Student: An arginine sits in a target loop, between a glycine and a threonine, facing an antibody's VL domain. The target is a DUF6894 domain-containing protein from Bradyrhizobium.

Target sequence: MPRYFFHISDSSSLDDAGTELPDIAAARAEAVQMSGQIIKQGSMGNLWKDIPWEMKVTDGPLPHGRTLFVLRFTALQSEPPS

Starting antibody Fv: VH: DVQLQESGPGLVKPSQSLSLTCSVTGYSGSKFYLWNWIRQFPGNKLEWMGYIDKKGDTGYNPSLKNRVSITRDTSKNQFFLKLNSVTAEDTARYYCTRETLSSSYWGQGTLVTVSA VL: DIVMTQSQKFMSTSVGDRVSITCKASQNVYLDLAWYQQKPGQSPKLLIYSAALRHTGVPDRFTGSGSGTDFTLTINNMKSEDLADYFCQQSHGGRLTFGAGTKLELK

Co-folded model of the target and the binder:
Amino acid sequence: MPRYFFHISDSSSLDDAGTELPDIAAARAEAVQMSGQIIKQGSMGNLWKDIPWEMKVTDGPLPHGRTLFVLRFTALQSEPPS
Amino acid sequence: DVQLQESGPGLVKPSQSLSLTCSVTGYSGSKFYLWNWIRQFPGNKLEWMGYIDKKGDTGYNPSLKNRVSITRDTSKNQFFLKLNSVTAEDTARYYCTRETLSSSYWGQGTLVTVSA
Amino acid sequence: DIVMTQSQKFMSTSVGDRVSITCKASQNVYLDLAWYQQKPGQSPKLLIYSAALRHTGVPDRFTGSGSGTDFTLTINNMKSEDLADYFCQQSHGGRLTFGAGTKLELK
């Protein structure tokens, strides 16, 4: 069973353990579920400081793993109303 | 924000060792980083020399044939480059960098000339 | 070694033009490709990471594309401040290699 590594941009460490999942479609679903939980808990602390929140998913621990996909969340703010 | 500053001798004689220090200031302490040494030759070619990570693990450019070592002092937020047996072909501007998932911070670089 | 080839060492361009700089990897590097900009007297600055993602503060006229072995940096609506050296860099397998660079010059 393939192993996928979920690295989060505001984490103090990269994922070096990984998670066994049957395929890349399962890895995408897991990434979406994890990111949704983080949003729900309000844990994307730098989002409003123009720093995107990102999850990079690789097939091995960094620096050696290959990047399979990246989820990126950004916030845009309107100009103040006149 | 994060600042990196390279320091060390600007002139080294052939066959000696080149030693440089990278000092890091103004950083958030919660994020994982890879620390690299990268040099830029006359003519602008860039060459990665190696990295050291949070755990102290290293990886080196095999073209440097074990002449290179990278170490760190976590108590001073410093990491170091040593390059042995230098020749004139090691003349370059040496940069230290700090990499995250989505960013790369570079020092200003220090010029090292290898000359008799 | 993974060799990164930027086939054009120099490119002449004009303000307002669309410019495409290419980079070819000698083997599959997946999405592990970055683009750097370097102006005289300055350190290289990250523009694009993971092949297509803009670093914070990079204008949206800079776009990256490609995967695997063939990558392109495109500058839409070229501006005079975009005159610089541009380097691609791969990070596959934990060993970084750089292209030789492409210098943009005014026509």
């Amino acid at each position: 069973m393939p192993r996928y590594f979920f690295h989060i941009s505001d984490s103090s460490s990269l994922d070096d353990a990984g998670t066994e999942l049957p395929d890349i479609a399962a890895a995408r679903a897991e990434a979406v579920q994890m990111s949704g939980q983080i949003i729900k808990q309000g844990s994307m602390g730098n989002l409003w400081k123009d720093i995107p929140w990102e999850m990079k998913v690789t097939d091995g621990p960094l620096p050696h793993g290959r990047t399979l996909f990246v989820l990126r969340f950004t916030a845009l703010q309107s100009e103040p109303p006149s | 924000d994060v600042q990196l500053q390279e320091s060390g001798p600007g002139l080294v004689k052939p066959s000696q060792s080149l030693s440089l220090t990278c000092s890091v200031t103004g950083y958030s302490g919660s994020k994982f980083y890879l620390w690299n040494w990268i040099r830029q030759f006359p003519g602008n070619k860039l060459e990665w020399m190696g990295y050291i990570d949070k755990k102290g693990d290293t990886g080196y450019n095999p073209s440097l044939k074990n002449r290179v070592s990278i170490t760190r002092d976590t108590s001073k937020n410093q990491f170091f480059l040593k390059l042995n047996s230098v020749t004139a072909e090691d003349t370059a501007r040496y940069y230290c960098t700090r990499e995250t998932l989505s960013s790369s911070y570079w020092g200003q670089g220090t010029l090292v000339t290898v000359s008799a | 070694d993974i060799v990164m080839t930027q086939s054009q060492k120099f490119m002449s361009t004009s303000v307002g033009d669309r410019v495409s700089i290419t980079c070819k990897a000698s083997q599959n590097v997946y999405l592990d490709l970055a683009w750097y900009q370097q102006k005289p007297g300055q350190s290289p600055k990250l523009l694009i990471y993971s092949a297509a993602l803009r670093h914070t503060g990079v204008p949206d006229r800079f776009t990256g594309s490609g995967s695997g072995t063939d990558f392109t940096l495109t500058i839409n609506n070229m501006k005079s401040e975009d005159l610089a050296d541009y380097f691609c860099q791969q990070s596959h397998g934990g060993r970084l290699t750089f292209g030789a660079g492409t210098k943009l010059e005014l026509k």

How do I read the mutations around it?

Tutor: That arginine is R66. Antibody residues carry VH or VL and are numbered sequentially along each chain; unprefixed residues are the target's. All structures and outcomes here come from computation, not experiment. Each candidate is compared with the working design, initially the starting Fv.

Student: Is there any binding benefit from VH F32→N with VH K54→Y?

Tutor: Yes, a predicted benefit, so this becomes the working design. In CDR-H1, VH N32 gives up the phenylalanine's backbone hydrogen bond to S12 and its packing against S13 and L14. In CDR-H2, VH Y54 trades the lysine's bond to S12 for packing against L14 and a hydrogen bond to D16. That exchange may help, but neither mutation can be credited alone.

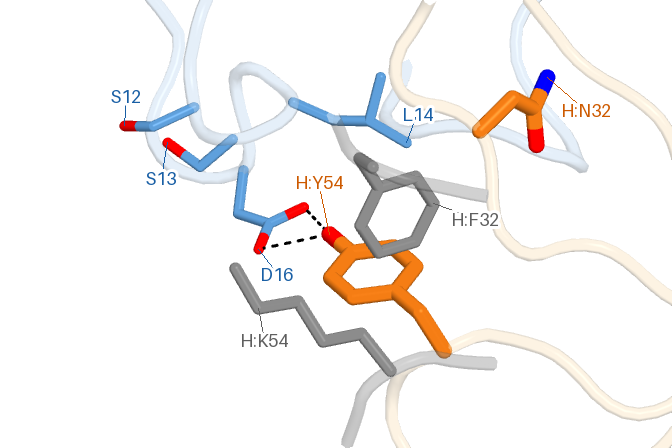
VH K54→Y and VH F32→N near S12, S13, L14 and D16, with old side chains gray, new ones orange and target residues blue. Throughout, dashed lines are the polar contacts of just the one model drawn; the text counts only contacts that most of the models share.

Student: What happens to binding with VH S104→T and VL H92→S?

Tutor: It is predicted to go up, and both are carried forward. VH 104, in CDR-H3, makes no lasting contact either way. In CDR-L3, VL H92 rests against R66, whereas serine only grazes it, and VH N32 now meets S13. Less bulk beside R66 may help, though the contacts don't clearly explain the gain.

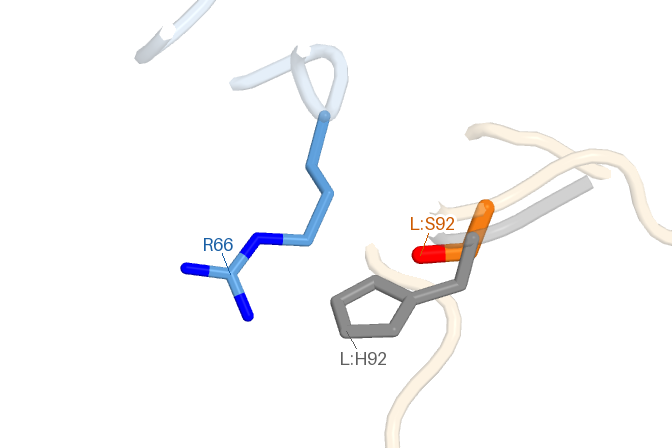
VL H92→S beside R66.

Student: Is binding better after VH Y51→W and VL L31→R, or not?

Tutor: Not. It's predicted to be worse. VH W51, in CDR-H2, keeps the contact with P63 and adds H64. In CDR-L1, however, VL L31 lies against T67 and F69 and bonds to T67 backbone to backbone, while arginine merely brushes T67 and L68. Losing that snug fit may be the cost.

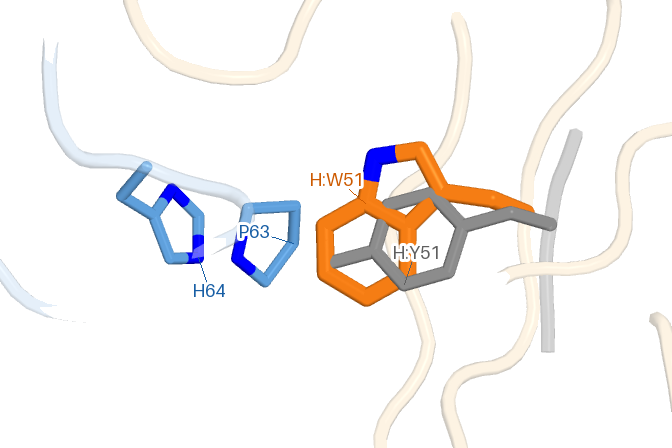
VH Y51→W beside P63 and H64.

Student: Tell me plainly whether VH K31→R with VL S92→G helps or harms binding.

Tutor: Neither, really, as modelled, so the working design stays. VH R31 reaches the D10 backbone, where lysine has no regular partner. VL G92 skims the loop from P63 to R66, while R66 gains packing with VL V29, a salt bridge with VL D32 and a hydrogen bond with VL Q90. Extra contacts need not add up to a gain.

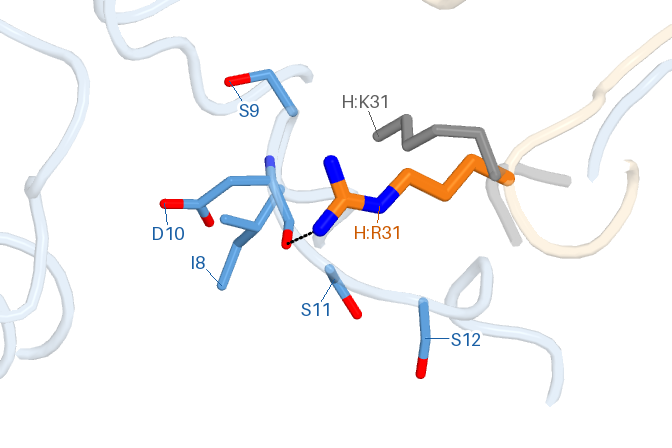
VH K31→R near I8, S9, D10, S11 and S12.

Student: Hypothetically, would VL L31→T with VL G93→N make binding worse or better?

Tutor: Far worse, by prediction, and no reliable bound arrangement emerges. In the working design, VL L31 meets T67 and F69, and VL G93 in CDR-L3 bonds to H64 through its backbone. Threonine is shorter than leucine and asparagine is less flexible than glycine, so either could disturb the fit.

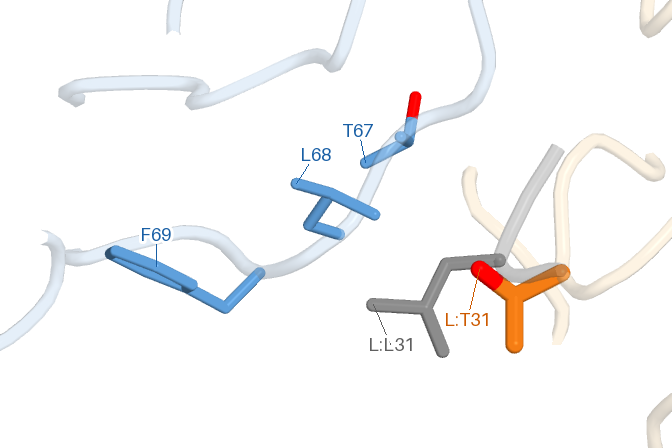
VL L31→T with T67, L68 and F69.

Student: VL Y30→D with VL R54→D: keep or toss, binding-wise?

Tutor: Either, since predicted binding is about the same; the working design stands. In CDR-L1, VL Y30 hydrogen-bonds to R66 and lies against R66 and L68. Aspartate substitutes a salt bridge to R66, perhaps an even trade. VL 54, in CDR-L2, bonds to R72 through its backbone, which survives the charge reversal.

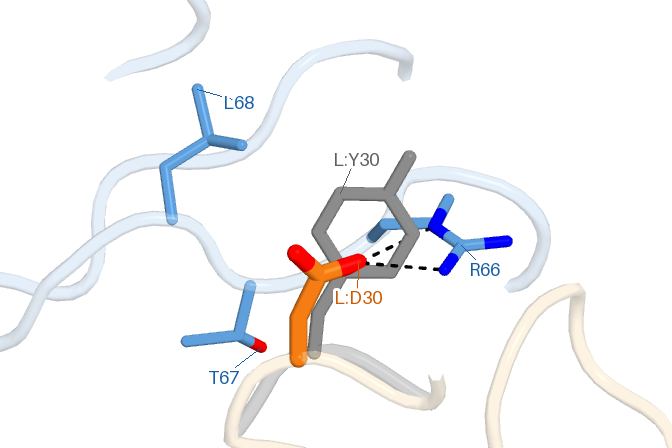
VL Y30→D near R66, T67 and L68.

Student: Any binding benefit from VL D32→Q with VL Y49→D?

Tutor: None. It's a predicted liability. VL D32, in CDR-L1, hydrogen-bonds to both the backbone and side chain of T67; glutamine bonds to the G65 and T67 backbones instead. The framework residue VL Y49 rests against E54 and hydrogen-bonds to E54 and R72. Aspartate there finds a salt bridge with K56 but brings negative charge close to E54, which may be repulsive.

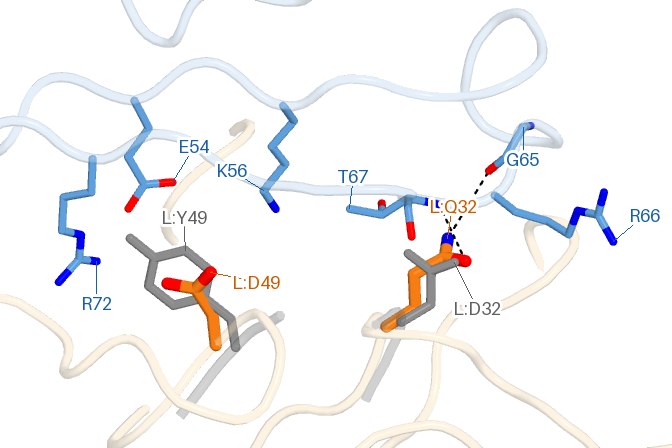
VL D32→Q and VL Y49→D among E54, K56, G65, R66, T67 and R72.

Student: What happens to binding in the variant with VH L101→F and VL G93→Y?

Tutor: It likely goes down. VH L101, in CDR-H3, nestles against H7, I8 and L14, with a backbone hydrogen bond to K56. Phenylalanine lies against H7, S9 and K56 without that bond. VL Y93 leans on R66 but lacks the glycine's bond to H64. Both rings may be too bulky to preserve the backbone's placement.

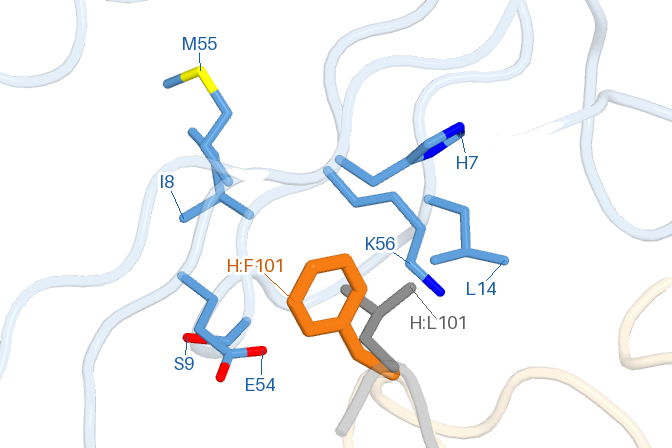
VH L101→F with H7, I8, S9, L14, E54, M55 and K56.

Student: Is binding better after VL Y49→V and VL S50→L?

Tutor: No, it's computed to be worse. Valine loses the tyrosine's hold on E54 and R72. In CDR-L2, VL L50 settles against T67 and V70, where serine only skims K56 and V70, but VL L53 loses V70. The new hydrophobic contact apparently can't repay the losses.

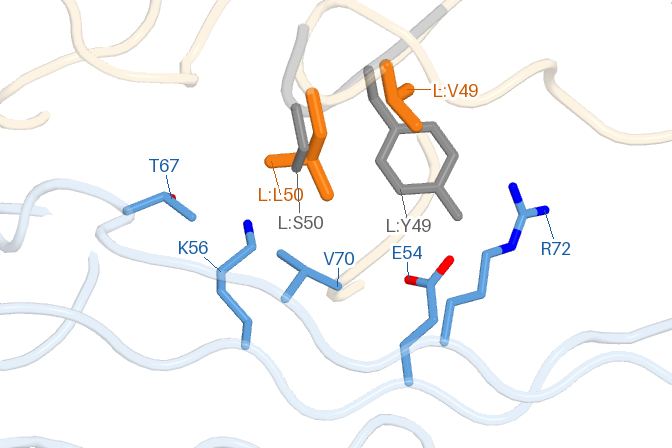
VL S50→L and VL Y49→V near E54, K56, T67, V70 and R72.

Student: Plainly, does VH D53→T with VH Y54→V help or harm?

Tutor: It helps in the prediction, giving a new working design. In CDR-H2, VH T53 rests against P63, which aspartate doesn't engage. VH V54 drops the tyrosine's contacts with L14 and D16, so those seem dispensable. Meanwhile VH Y33 gains L14, L62 and P63. Better coverage of this nonpolar patch plausibly explains the pair's advantage.

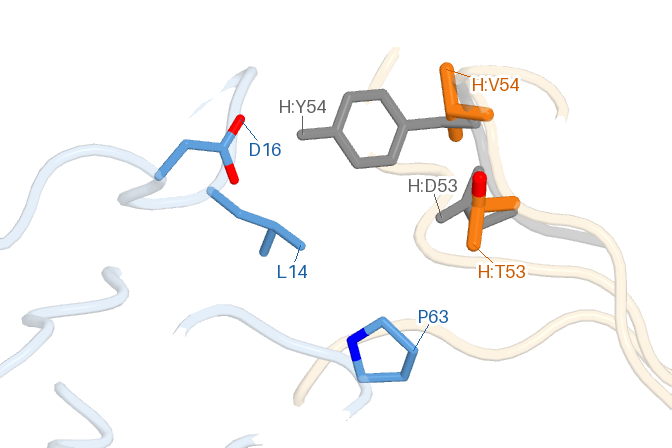
VH Y54→V and VH D53→T near L14, D16 and P63.

Student: Would VL L53→D with VL S92→L make this binder worse or better?

Tutor: Much worse at binding, the modelling says. VL L53, in CDR-L2, covers V70 and R72. Aspartate keeps R72, loses V70 and sits near the like-charged E54. VL L92 presses against R66, restoring bulk where serine hardly reaches. Both changes could contribute.

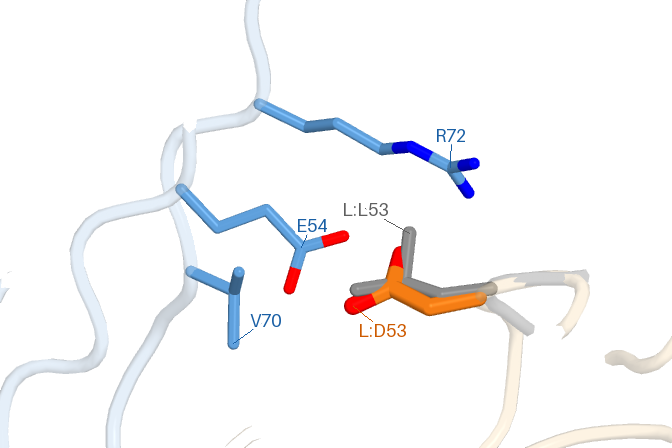
VL L53→D beside E54, V70 and R72.

Student: VH Y51→G with VL D32→S: keep or toss?

Tutor: Toss; predicted binding worsens sharply, and the complex can't be placed with confidence. Glycine removes the ring that meets P63 and hydrogen-bonds to H64. Serine may be too short to reproduce the aspartate's bonds to T67. Both antibody chains probably lose support along the same target loop.

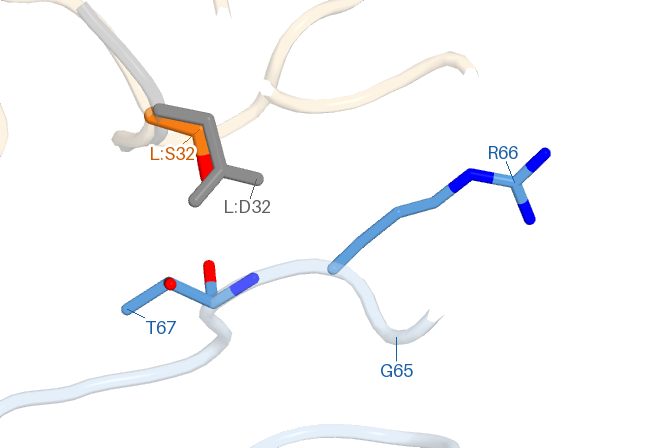
VL D32→S near G65, R66 and T67, with the variant superimposed on the earlier design's pose.

Student: Does binding benefit from VH L101→H with VL L31→F?

Tutor: No, it's a large predicted liability. VH H101 meets H7, I8 and S9 but loses L14 and the backbone bond to K56. VL F31 leaves T67 and only brushes V70 and R72. The antibody shifts, and VH Y33 loses its nonpolar patch, although VH N32 gains a bond to D16. These sites seem to suit leucine's shape better than a ring.

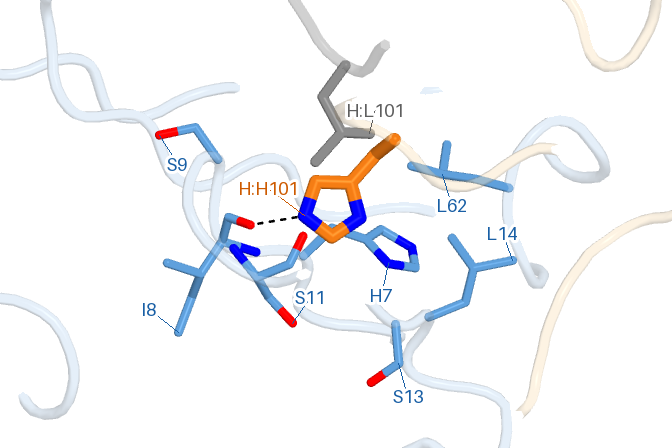
VH L101→H with H7, I8, S9, S11, S13, L14 and L62.

Student: What happens to binding with VL Y49→F and VL T56→Y?

Tutor: It likely falls. VL F49 still lies against E54 but, lacking the hydroxyl, can't hydrogen-bond to E54 or R72. VL Y56, in CDR-L2, rests on D50, where threonine just grazes D50 and P52. VH L101 also loses its bond to K56. I infer that the hydroxyl matters, though it isn't changed alone.

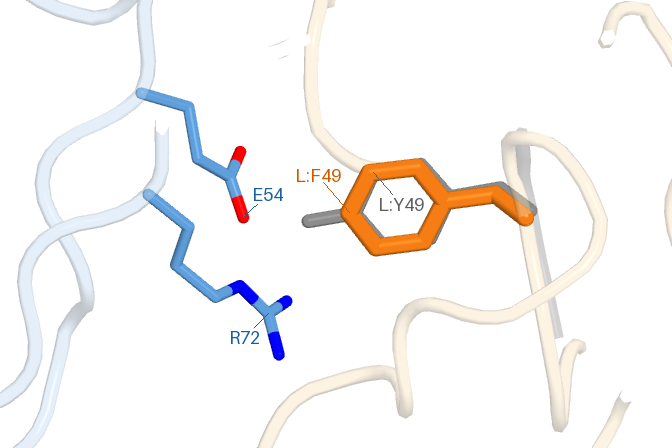
VL Y49→F beside E54 and R72.

Student: Is binding better after VH Y33→I and VH Y51→L, or not?

Tutor: Not; the prediction is worse. In CDR-H1, isoleucine loses the tyrosine's spread across L14, L62 and P63. VH L51 keeps P63 but can't hydrogen-bond to H64. VH K31 and VH K55 move against L14, and VH N32 bonds to the I8 backbone, apparently without compensating. Hydrophobicity alone seems insufficient here.

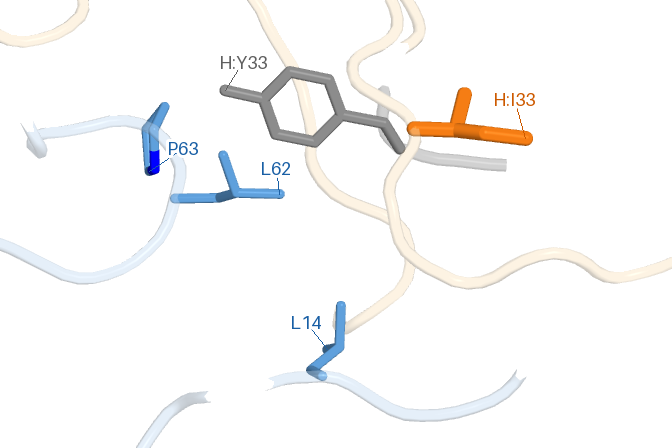
VH Y33→I near L14, L62 and P63.

Student: Does VL L31→I with VL L53→T help or harm?

Tutor: It harms predicted binding severely, leaving no trustworthy model of the complex. The leucines rest against T67 and against V70 and R72, respectively. Both replacements branch closer to the backbone, and threonine is also smaller and more polar, so they may not fill the same spaces.

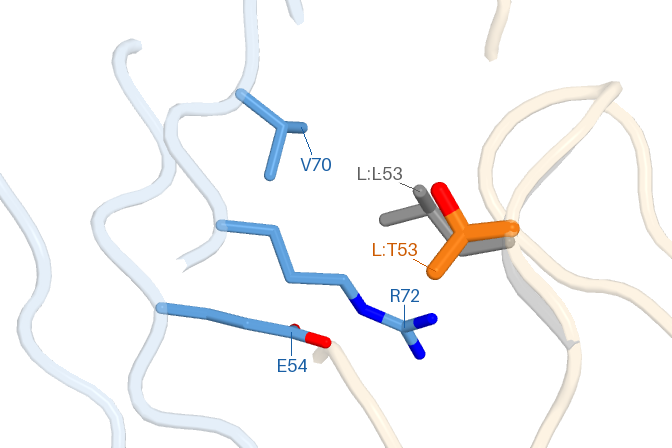
VL L53→T near E54, V70 and R72, with the variant superimposed on the earlier design's pose.

Student: Would VL D32→S with VL S92→R make binding worse or better?

Tutor: Far worse, as computed. VL S32 scarcely reaches T67, losing the aspartate's hydrogen bonds. VL R92 lies against R66, putting positive charge beside positive charge where serine makes only light contact. Lost bonds and repulsion probably combine.

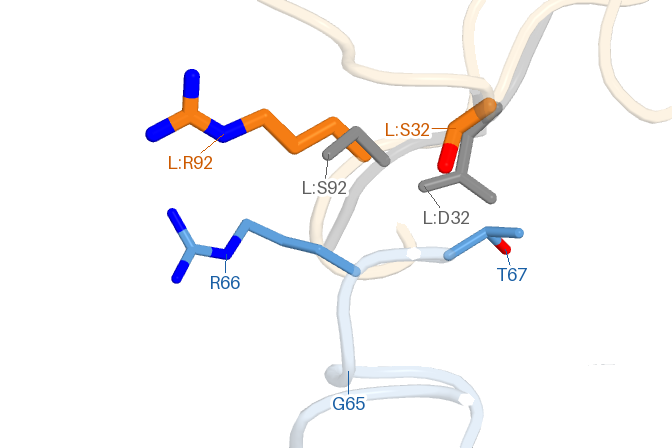
VL D32→S and VL S92→R near G65, R66 and T67.

Student: Which design is best overall?

Tutor: The working design carrying VH F32→N, VH D53→T, VH K54→V (by way of tyrosine), VH S104→T and VL H92→S. Its predicted binding is far better than the starting Fv's, and its interface is modelled with confidence.

Final sequence: VH: DVQLQESGPGLVKPSQSLSLTCSVTGYSGSKNYLWNWIRQFPGNKLEWMGYITVKGDTGYNPSLKNRVSITRDTSKNQFFLKLNSVTAEDTARYYCTRETLSSTYWGQGTLVTVSA VL: DIVMTQSQKFMSTSVGDRVSITCKASQNVYLDLAWYQQKPGQSPKLLIYSAALRHTGVPDRFTGSGSGTDFTLTINNMKSEDLADYFCQQSSGGRLTFGAGTKLELK

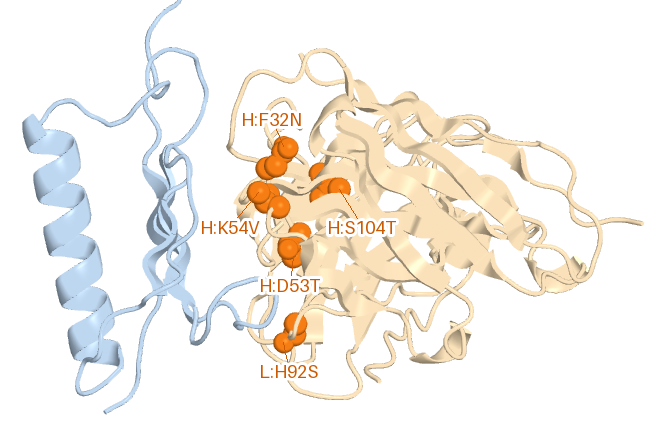
The whole final complex, with the target pale blue, the antibody pale orange and side chains that differ from the start as orange spheres.

Student: So what does this target want from a binder?

Tutor: Paired mutations make single-position lessons inferences, but the predictions favor covering L14, L62 and P63 with tyrosine at VH 33, and P63 with threonine at VH 53 and tyrosine at VH 51, which also bonds to H64. They favor leucine at VH 101 against H7, I8 and L14, at VL 31 against T67, and at VL 53 against V70 and R72.

For polar contacts, they favor aspartate at VL 32 for T67, tyrosine at VL 49 for E54 and R72, and glycine at VL 93 for the backbone bond to H64. VL 92 is best kept small, while VL 30 and VL 54 appear tolerant. The predictions disfavor negative charge near E54, bulk or positive charge at VL 92 beside R66, and swapping the interface leucines for rings or for side chains that branch near the backbone.